An acidic protein surface poses a double problem for a binder. Its carboxylates are well solvated and need polar partners if they are to be buried, while the nonpolar side chains among them call for a close fit in shape. The site considered here, on a (2Fe-2S)-binding protein from Rhodococcus oxybenzonivorans, mixes both kinds of chemistry across strands, loops and short helical stretches. The binder is a nanobody, numbered sequentially along its chain rather than by an antibody convention.

Target sequence: MSHVEDGWADALELGELWEGDIIDVELHGEQILLVHHVGGEILAFQGMCPHQEVLLADGNWNDESGVLECPGHHWQFDMRTGNGLNPTGCRLYRFPVRVADEQIQVGIPSDGVRHHNRANDS

Starting nanobody: QVQLVESGGGLVQAGDSLRLSCAASGRTEAISRMGWFRQAPGKERERVASIYVPSGKTDYADSVKGRFTISRDNAKRTLYLQMNTLKPEDTAVYYCAARMPFRRPYWGQGTQVTVSS

Predicted structure:
């Protein structure tokens, strides 16, 4: 068994997430969005919409603006920061990400808690 | 739904050239990247070349750099691979691929390229 108790899991080969691409993966029970922004930055976010339990991957992605629109109630997120744009004040949970040996790896918390996105009502 | 159809493969001699074509049809407006991959018998499928549709930026595997050229026409529905100075190790089934946000790549059925020494 490959040990993931170090908190890092292989998500995707670097060459499989081209610049401007976004993809969702499931790692250890977490739904994760991986974004390779124009300009080279790679980020990881919780892929379950904070407003409703729907997948953000069913939404609309604009790689030029870096904005992701949730399919449920059309909430918009700036995927460079994870912050809500319409409405403001909500935020996507961000997972740590690194690239090692041509693999995109995501830091999965080992605290036994599922990390969900924050809705704007708190 | 996107459909990809490759053509242009064949049997050639080392040093020859071939041009592969990939016709894309269906709902192609959301395609962000297209590429060519190849698979030789008993080996893993490997990336040969790709193009980022919005900018036209290209990328190549080291083994084909300087010999192969990927291009896409202005109609944005046909992808090409110009293969020059072919070698026996280029023998493979060549696949066209197209990618959209969030979705697995669409693949063509492949076209055989065989390079004899």
């Amino acid at each position: 068994m490959s040990h993931v108790e170090d908190g890092w899991a292989d998500a995707l080969e670097l060459g499989e997430l081209w610049e401007g691409d976004i993809i969702d993966v499931e790692l250890h029970g977490e739904q994760i969005l991986l974004v390779h922004h124009v300009g080279g930055e790679i980020l990881a976010f919780q892929g379950m919409c904070p407003h409703q339990e729907v997948l953000l991957a069913d939404g609309n992605w604009n790689d030029e603006s870096g904005v992701l629109e949730c399919p449920g109630h059309h909430w918009q997120f700036d995927m460079r920061t994870g912050n809500g744009l319409n409405p403001t004040g909500c935020r996507l949970y961000r997972f740590p990400v690194r690239v090692a040996d041509e693999q995109i790896q995501v830091g999965i918390p080992s605290d036994g808690v599922r990390h969900h996105n924050r809705a704007n009502d708190s | 739904q996107v459909q990809l159809v490759e053509s242009g493969g064949g049997l050639v001699q080392a040093g020859d050239s071939l041009r592969l074509s990939c016709a894309a049809s269906g709902r192609t407006e959301a395609i962000s990247r297209m590429g060519w991959f190849r698979q030789a018998p008993g080996k893993e499928r490997e990336r040969v070349a790709s193009i980022y549709v919005p900018s036209g930026k290209t990328d190549y595997a080291d083994s084909v750099k300087g010999r192969f050229t990927i291009s896409r026409d202005n109609a944005k529905r046909t992808l090409y691979l110009q293969m020059n100075t072919l070698k026996p190790e280029d023998t493979a089934v060549y696949y066209c691929a197209a990618r959209m946000p969030f979705r697995r790549p669409y693949w063509g059925q492949g076209t055989q390229v065989t390079v004899s020494s």

All structures and outcomes below are computed predictions about the interface, not measurements. Each candidate is built from the current lead, initially the starting nanobody, and compared with it.

## Candidate 1: R33Q and K57Y

Two positive binder residues become neutral, R33 in CDR1 and K57 in CDR2. Their original partners are unknown, because the starting nanobody cannot be placed reliably on the target. The pair is predicted to be damaging. The candidate's placement is also uncertain, so contacts offer no explanation.

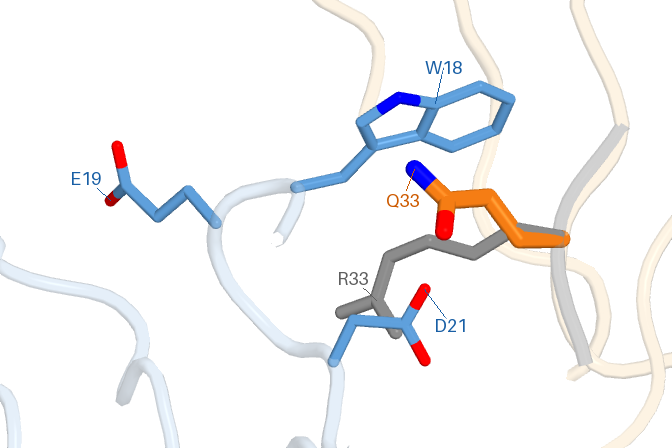
R33Q near target W18, E19 and D21, with the old binder laid onto the new pose; the old side chain is gray, the new one orange and target residues blue. In every panel, a dashed line is a polar contact in that particular model; the text counts only contacts that most of the models share.

## Candidate 2: R99H and F102W

In CDR3, histidine replaces R99 and a larger aromatic ring replaces F102, neither of which has an assignable partner yet. The prediction is that these substitutions are damaging. No dependable binding geometry emerges to show why.

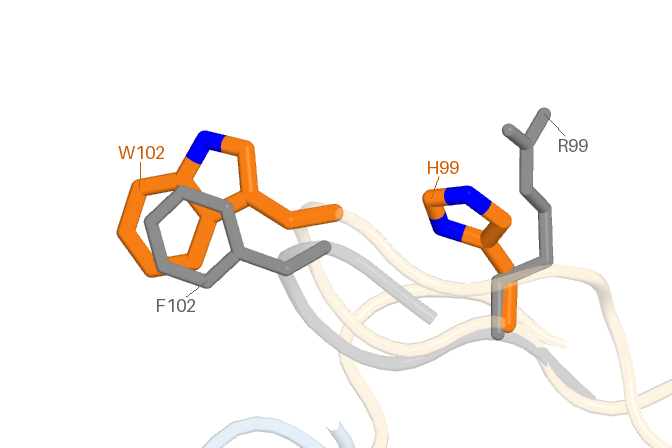
R99H and F102W, with the old binder laid onto the new pose and no target residue close enough to draw.

## Candidate 3: R33D and P101I

R33D reverses a CDR1 charge, and P101I removes a proline from CDR3; the old contacts are again unknown. This combination is predicted to be damaging. Its position on the target stays unresolved, and the starting nanobody remains the current lead.

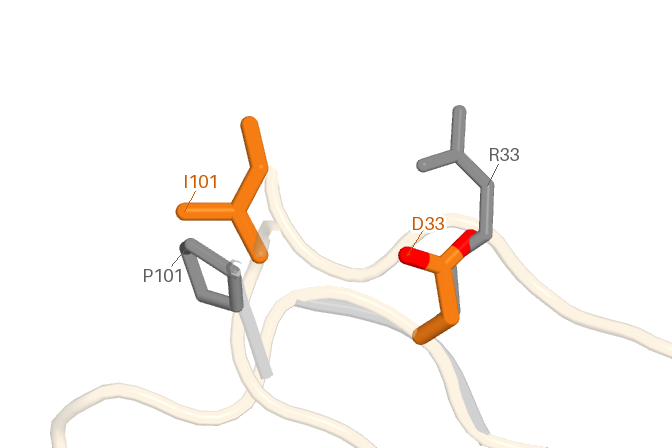
R33D and P101I, with the old binder laid onto the new pose and no target residue within drawing range.

## Candidate 4: P101Q

The same CDR3 proline, with no established contacts, becomes glutamine. The substitution is predicted to be advantageous, and this candidate becomes the current lead.

The nanobody now adopts a credible pose, in which Q101 rests against target W61 and hydrogen-bonds to its backbone. Glutamine supplies hydrogen-bond donors that proline lacks and relaxes the loop's backbone, either of which may help CDR3 settle.

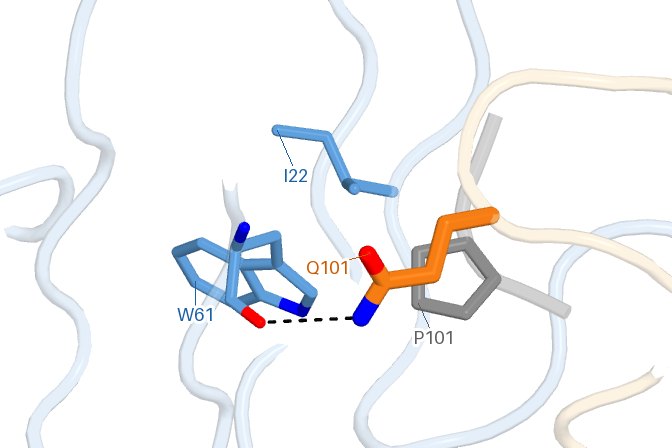
P101Q beside target I22 and W61.

## Candidate 5: F102L and R104Y

Two CDR3 residues become leucine and tyrosine. In the current lead, F102 sits among target I22, L33, A57, G59, W61 and L68, and its backbone hydrogen-bonds to those of I22 and D24. Binder R104 forms a salt bridge with target E16, lies against L12 and hydrogen-bonds to the A11 backbone.

Together they are predicted to be severely damaging. The defined pose disappears, perhaps through reduced nonpolar packing, the lost salt bridge or both.

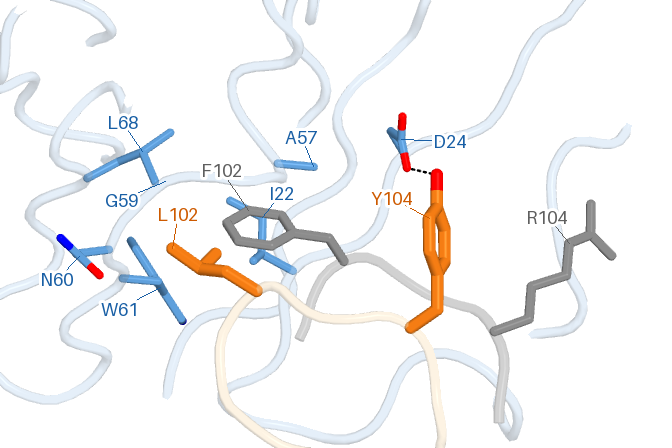
F102L and R104Y, with target I22, D24, A57, W61 and L68 among the residues drawn.

## Candidate 6: M100E

Glutamate replaces CDR3 residue M100, which has no persistent contact with the target. The change is predicted to be tolerated, with no net gain, and is not carried forward. E100 also finds no steady partner, which probably explains why a negative charge is acceptable here. Elsewhere, binder R104 reaches target I23, and binder E44 approaches the like charge of target E102.

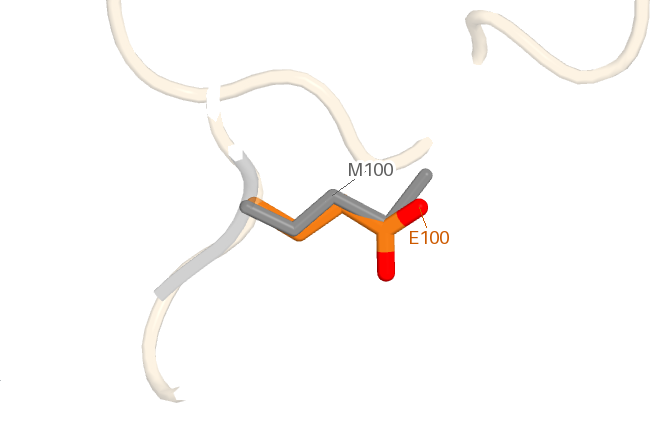
M100E, with no target residue near enough to draw.

## Candidate 7: Y52N and P105Y

Asparagine replaces Y52 in CDR2, which only grazes target D63. Tyrosine replaces P105 in CDR3, which lies against target E16. The result is predicted to be highly damaging, and the binder loses its reliable placement. Trading a compact, rigid proline for a bulky ring could disturb CDR3, although Y52N may contribute.

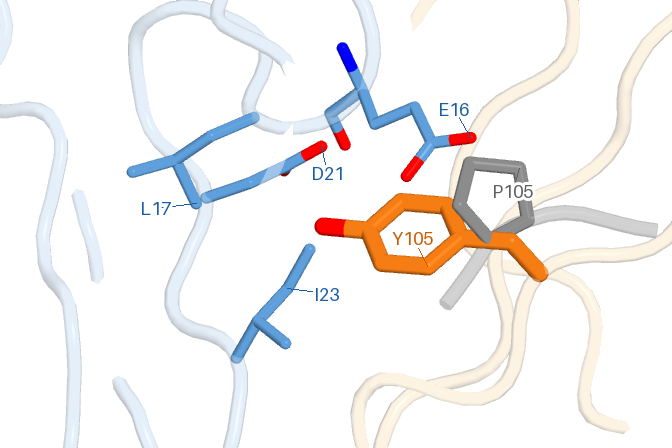
P105Y laid onto the earlier pose, near target E16, L17, D21 and I23.

## Candidate 8: A97G and R104G

Both CDR3 positions become glycine. This removes the A97 methyl group from target W18 and the R104 side chain from target A11, L12 and E16. Stripping them away is predicted to be strongly damaging. No trustworthy pose remains, plausibly because two glycines both delete contacts and make the loop more costly to order.

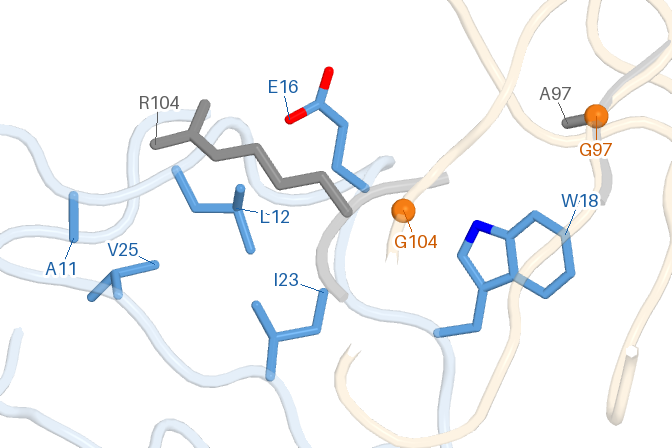
A97G and R104G laid onto the earlier pose, with target residues including A11, L12, E16 and W18.

## Candidate 9: R33E and F102G

Binder R33, which lies against target W18 and forms salt bridges with D21 and D63, becomes glutamate. Binder F102 loses the ring held between target I22, W61 and their neighbors. This pairing is predicted to be very damaging, and no new contacts can be assigned. Charge repulsion and an emptied nonpolar pocket are both reasonable explanations.

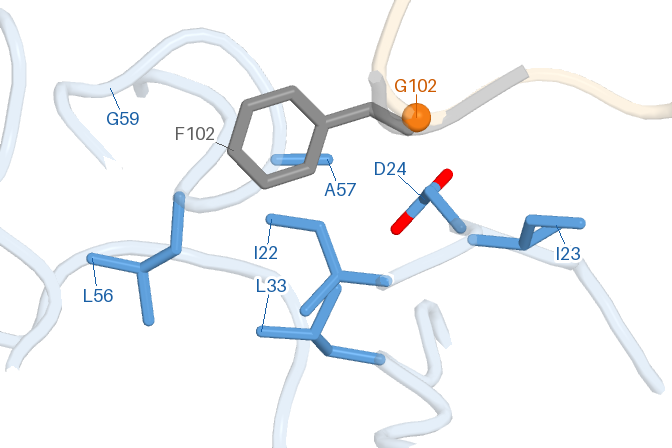
F102G among target residues including I22, D24, L33 and A57.

## Candidate 10: R99L and F102Y

Leucine replaces binder R99, which contacts target W18 and I23 and pairs with the charge of D21. Binder F102 gains a hydroxyl on its pocket-bound ring. The candidate is predicted to carry a severely damaging combination, leaving its pose uncertain. Leucine cannot keep the salt bridge, and the hydroxyl may be difficult to bury, but the two effects cannot be separated.

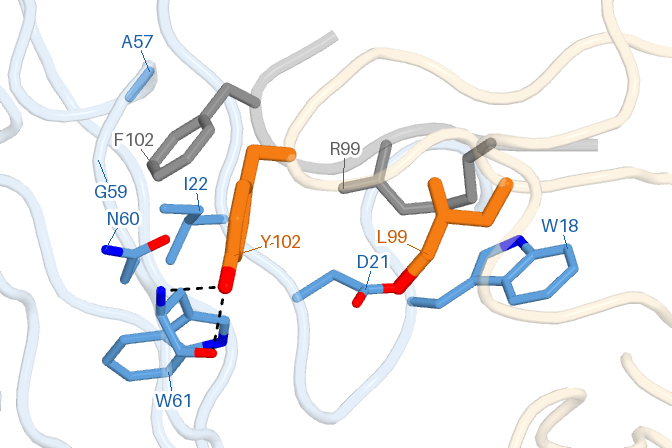
R99L and F102Y near target residues including W18, D21, I22 and W61.

## Candidate 11: A97M and F102L

Binder A97, against target W18, lengthens to methionine, while leucine again replaces the pocket-filling F102. These substitutions are predicted to be tolerated, leaving the design about level, and the current lead stays.

M97 only brushes W18. L102 contacts target I22, A57 and W61, with backbone hydrogen bonds to D24 and A57. Binder Q101 gains contacts with target D58 and G59, whereas binder R33 loses those with W18, D21 and D63. Leucine thus seems a workable pocket residue in this setting, which casts suspicion on R104Y in candidate 5 without isolating it.

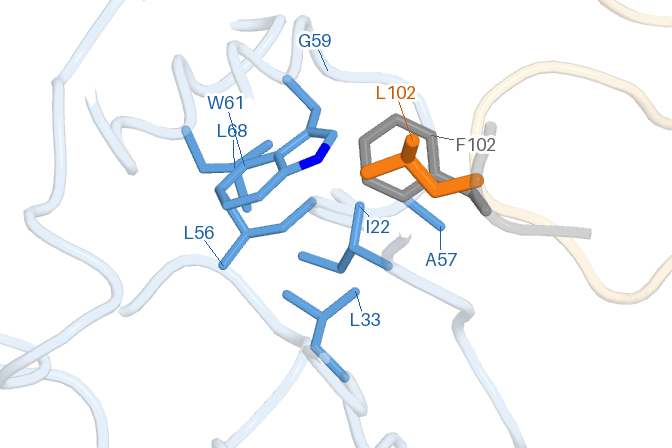
F102L among target residues including I22, L33, A57, W61 and L68.

## Candidate 12: R33Q and A97D

Glutamine removes the charge that binder R33 offers target D21 and D63, and aspartate replaces binder A97 beside target W18. The effect is predicted to be strongly damaging, with no reliable pose. Since candidate 11 loses the R33 salt bridges at no net cost, burying a carboxylate against tryptophan is a plausible cause, though an unproven one.

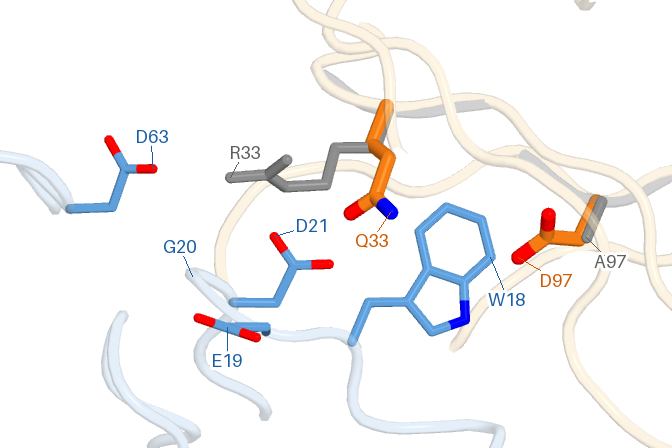
R33Q and A97D laid onto the earlier pose, near target W18, E19, G20, D21 and D63.

## Candidate 13: I31L and S32Y

Neighboring CDR1 residues, neither in steady contact with the target, become leucine and tyrosine. The pair is predicted to be highly advantageous, and both substitutions join P101Q in the current lead.

L31 still has no lasting partner, and Y32 only skims target D63. Nearby, binder R33 gains a hydrogen bond to the target E19 backbone and gives up its D63 salt bridge, which binder K57 takes over. Binder Q101 loses its packing against target W61, and binder E44 nears target E102. The direct contacts hardly explain so large a gain; an altered CDR1 shape may position the surrounding charges better.

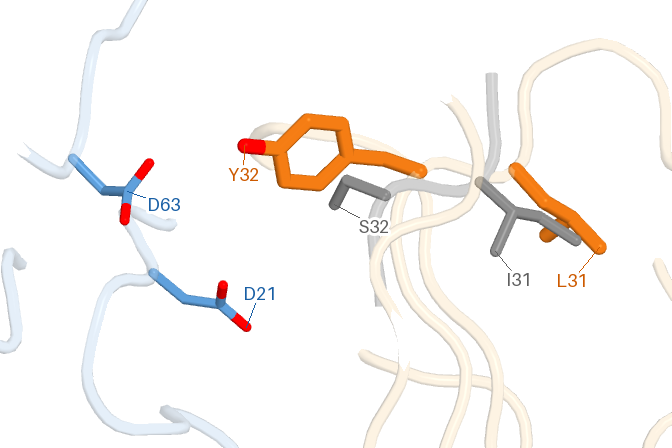
I31L and S32Y with target D21 and D63.

## Candidate 14: A30G and K57R

Glycine replaces A30, a CDR1 residue without a steady partner. Arginine replaces K57 in CDR2, which forms salt bridges with target D63 and E64. Predicted to be advantageous, both substitutions enter the current lead.

R57 keeps both salt bridges and also lies against E64, while binder Y32 now hydrogen-bonds to target D63. The broad guanidinium group may suit this acidic loop. G30 makes no steady contact, but it could contribute through CDR1 conformation.

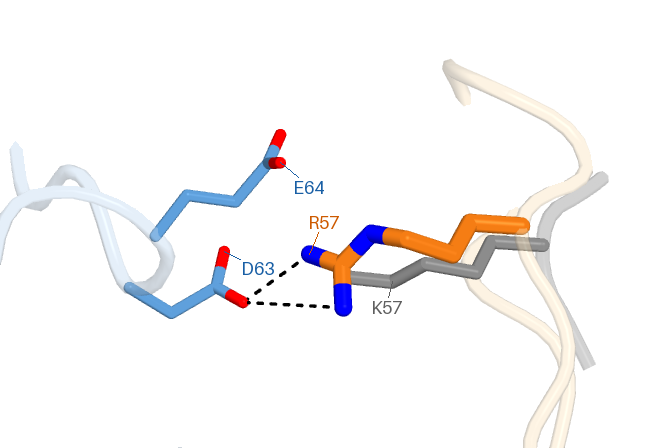
K57R beside target D63 and E64.

## Candidate 15: Y32R and A98Y

Arginine replaces binder Y32, the hydrogen-bond partner of target D63. Tyrosine replaces A98, a CDR3 residue at the fringe of target W18. The exchange is predicted to be severely damaging.

R32 merely brushes target N60 and W61, and Y98 has no stable partner. Binder R57 loses its packing against target E64, and framework W107 loses a hydrogen bond to target E16. Added positive charge apparently does not guarantee a salt bridge, and bulk at position 98 may shift CDR3.

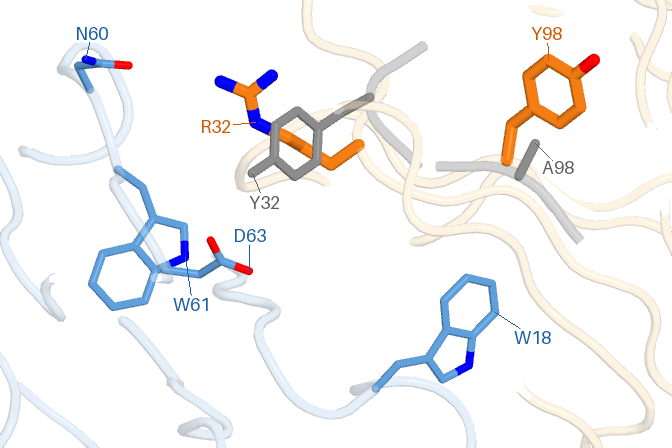
Y32R and A98Y with target W18, N60, W61 and D63.

## Candidate 16: R33Y and F102Y

Tyrosine replaces both binder R33, which engages target W18, E19 and D21, and binder F102 in the nonpolar pocket. This is predicted to be very damaging, and the complex becomes ill defined. F102Y also appears in candidate 10, consistent with a pocket that disfavors a hydroxyl, but each candidate removes an interface arginine as well.

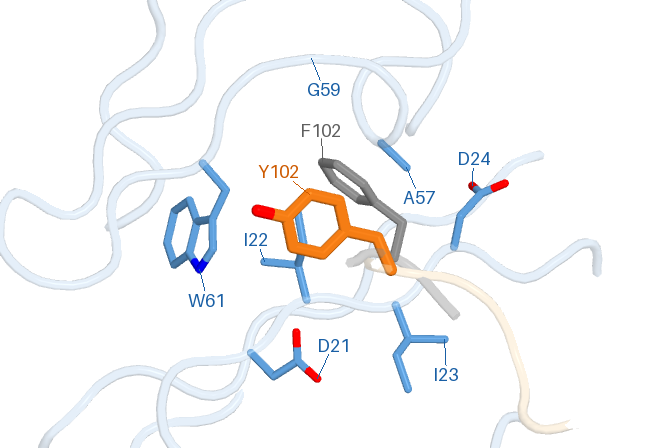
F102Y near target residues including I22, D24, A57 and W61.

## Candidate 17: A97L and F102R

Binder A97, against target W18, becomes leucine, and arginine takes the place of F102 between target I22 and W61. The substitutions are predicted to be highly damaging, with no dependable pose. Placing a charge in a nonpolar pocket is the likelier cause, since position 97 accepts methionine in candidate 11, though branched leucine may fit differently.

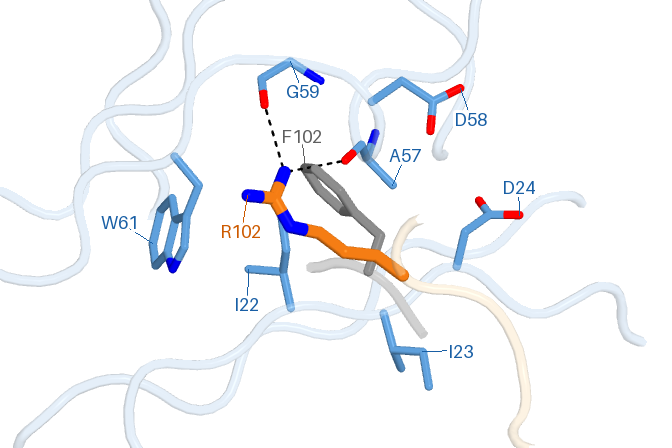
F102R near target residues including I22, D24, D58 and W61.

## Candidate 18: A98P

Proline replaces binder A98, which has only glancing contact with target W18. On its own, this substitution is predicted to be severely damaging. The binder can no longer be placed reliably. Proline restricts the backbone and removes its amide hydrogen, so it probably distorts the base of CDR3, between the contact residues A97 and R99.

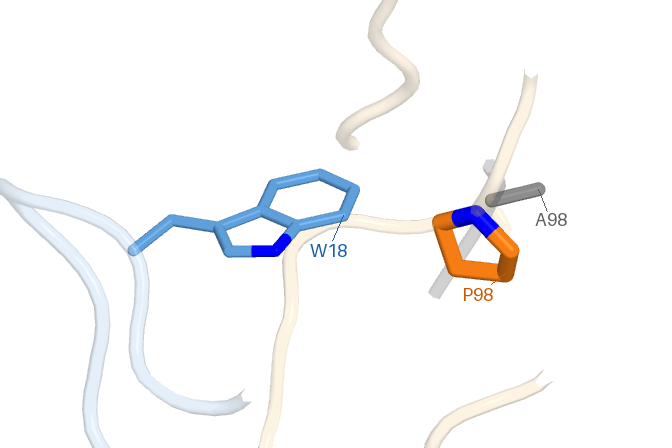
A98P laid onto the earlier pose, beside target W18.

## Candidate 19: G35S and R57K

Serine replaces G35 in CDR1, which just reaches target W18. Binder R57, paired with target D63 and E64, returns to lysine. The combination is predicted to be tolerated but essentially neutral, and it is not kept.

S35 packs against W18, and K57 retains both salt bridges while losing the packing against E64. Binder Y32 loses its hydrogen bond to target D63, and binder Y52 and E44 no longer pack against target D63 and E102, respectively. A gain at the tryptophan may offset losses at the acidic loop.

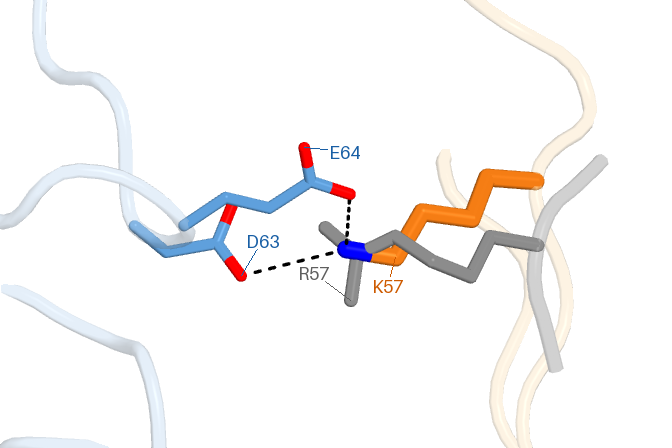
R57K beside target D63 and E64.

## The resulting interface

The best design overall is candidate 14, which carries A30G, I31L, S32Y, K57R and P101Q and is predicted to be far better than the start.

Final sequence: QVQLVESGGGLVQAGDSLRLSCAASGRTEGLYRMGWFRQAPGKERERVASIYVPSGRTDYADSVKGRFTISRDNAKRTLYLQMNTLKPEDTAVYYCAARMQFRRPYWGQGTQVTVSS

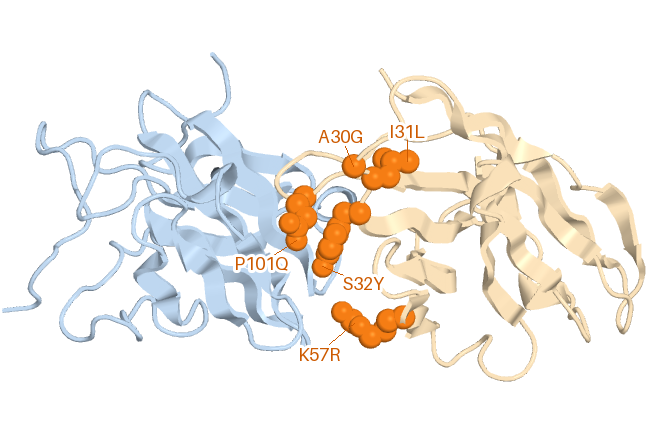
The final complex, with the target pale blue, the binder pale orange and side chains that differ from the start as orange spheres.

The predictions favor a binder that meets two nonpolar features of the target. The pocket around target I22 and W61 takes a hydrophobic side chain at binder position 102, phenylalanine or, alongside A97M, leucine, supported by backbone hydrogen bonds. Target W18 is surrounded by binder R33, F37, A97, R99 and P105.

Around these, the predictions favor well-placed positive charges and hydrogen-bond donors: binder R33 and R99 for target D21, arginine or lysine at 57 for target D63 and E64, Y32 for target D63, and W107 for target E16. Glutamine at 101, bonded to the target W61 backbone, is the only gain traced to a single substitution.

The clearest thing to avoid is proline at binder position 98. Evidence from paired substitutions also argues against glycine, tyrosine or arginine at 102, glycine or aspartate at 97, bulk at 98, and replacing R33, R99, R104 or P105. A new negative charge is predicted to be tolerated at position 100, where the side chain makes no steady contact with this acidic surface.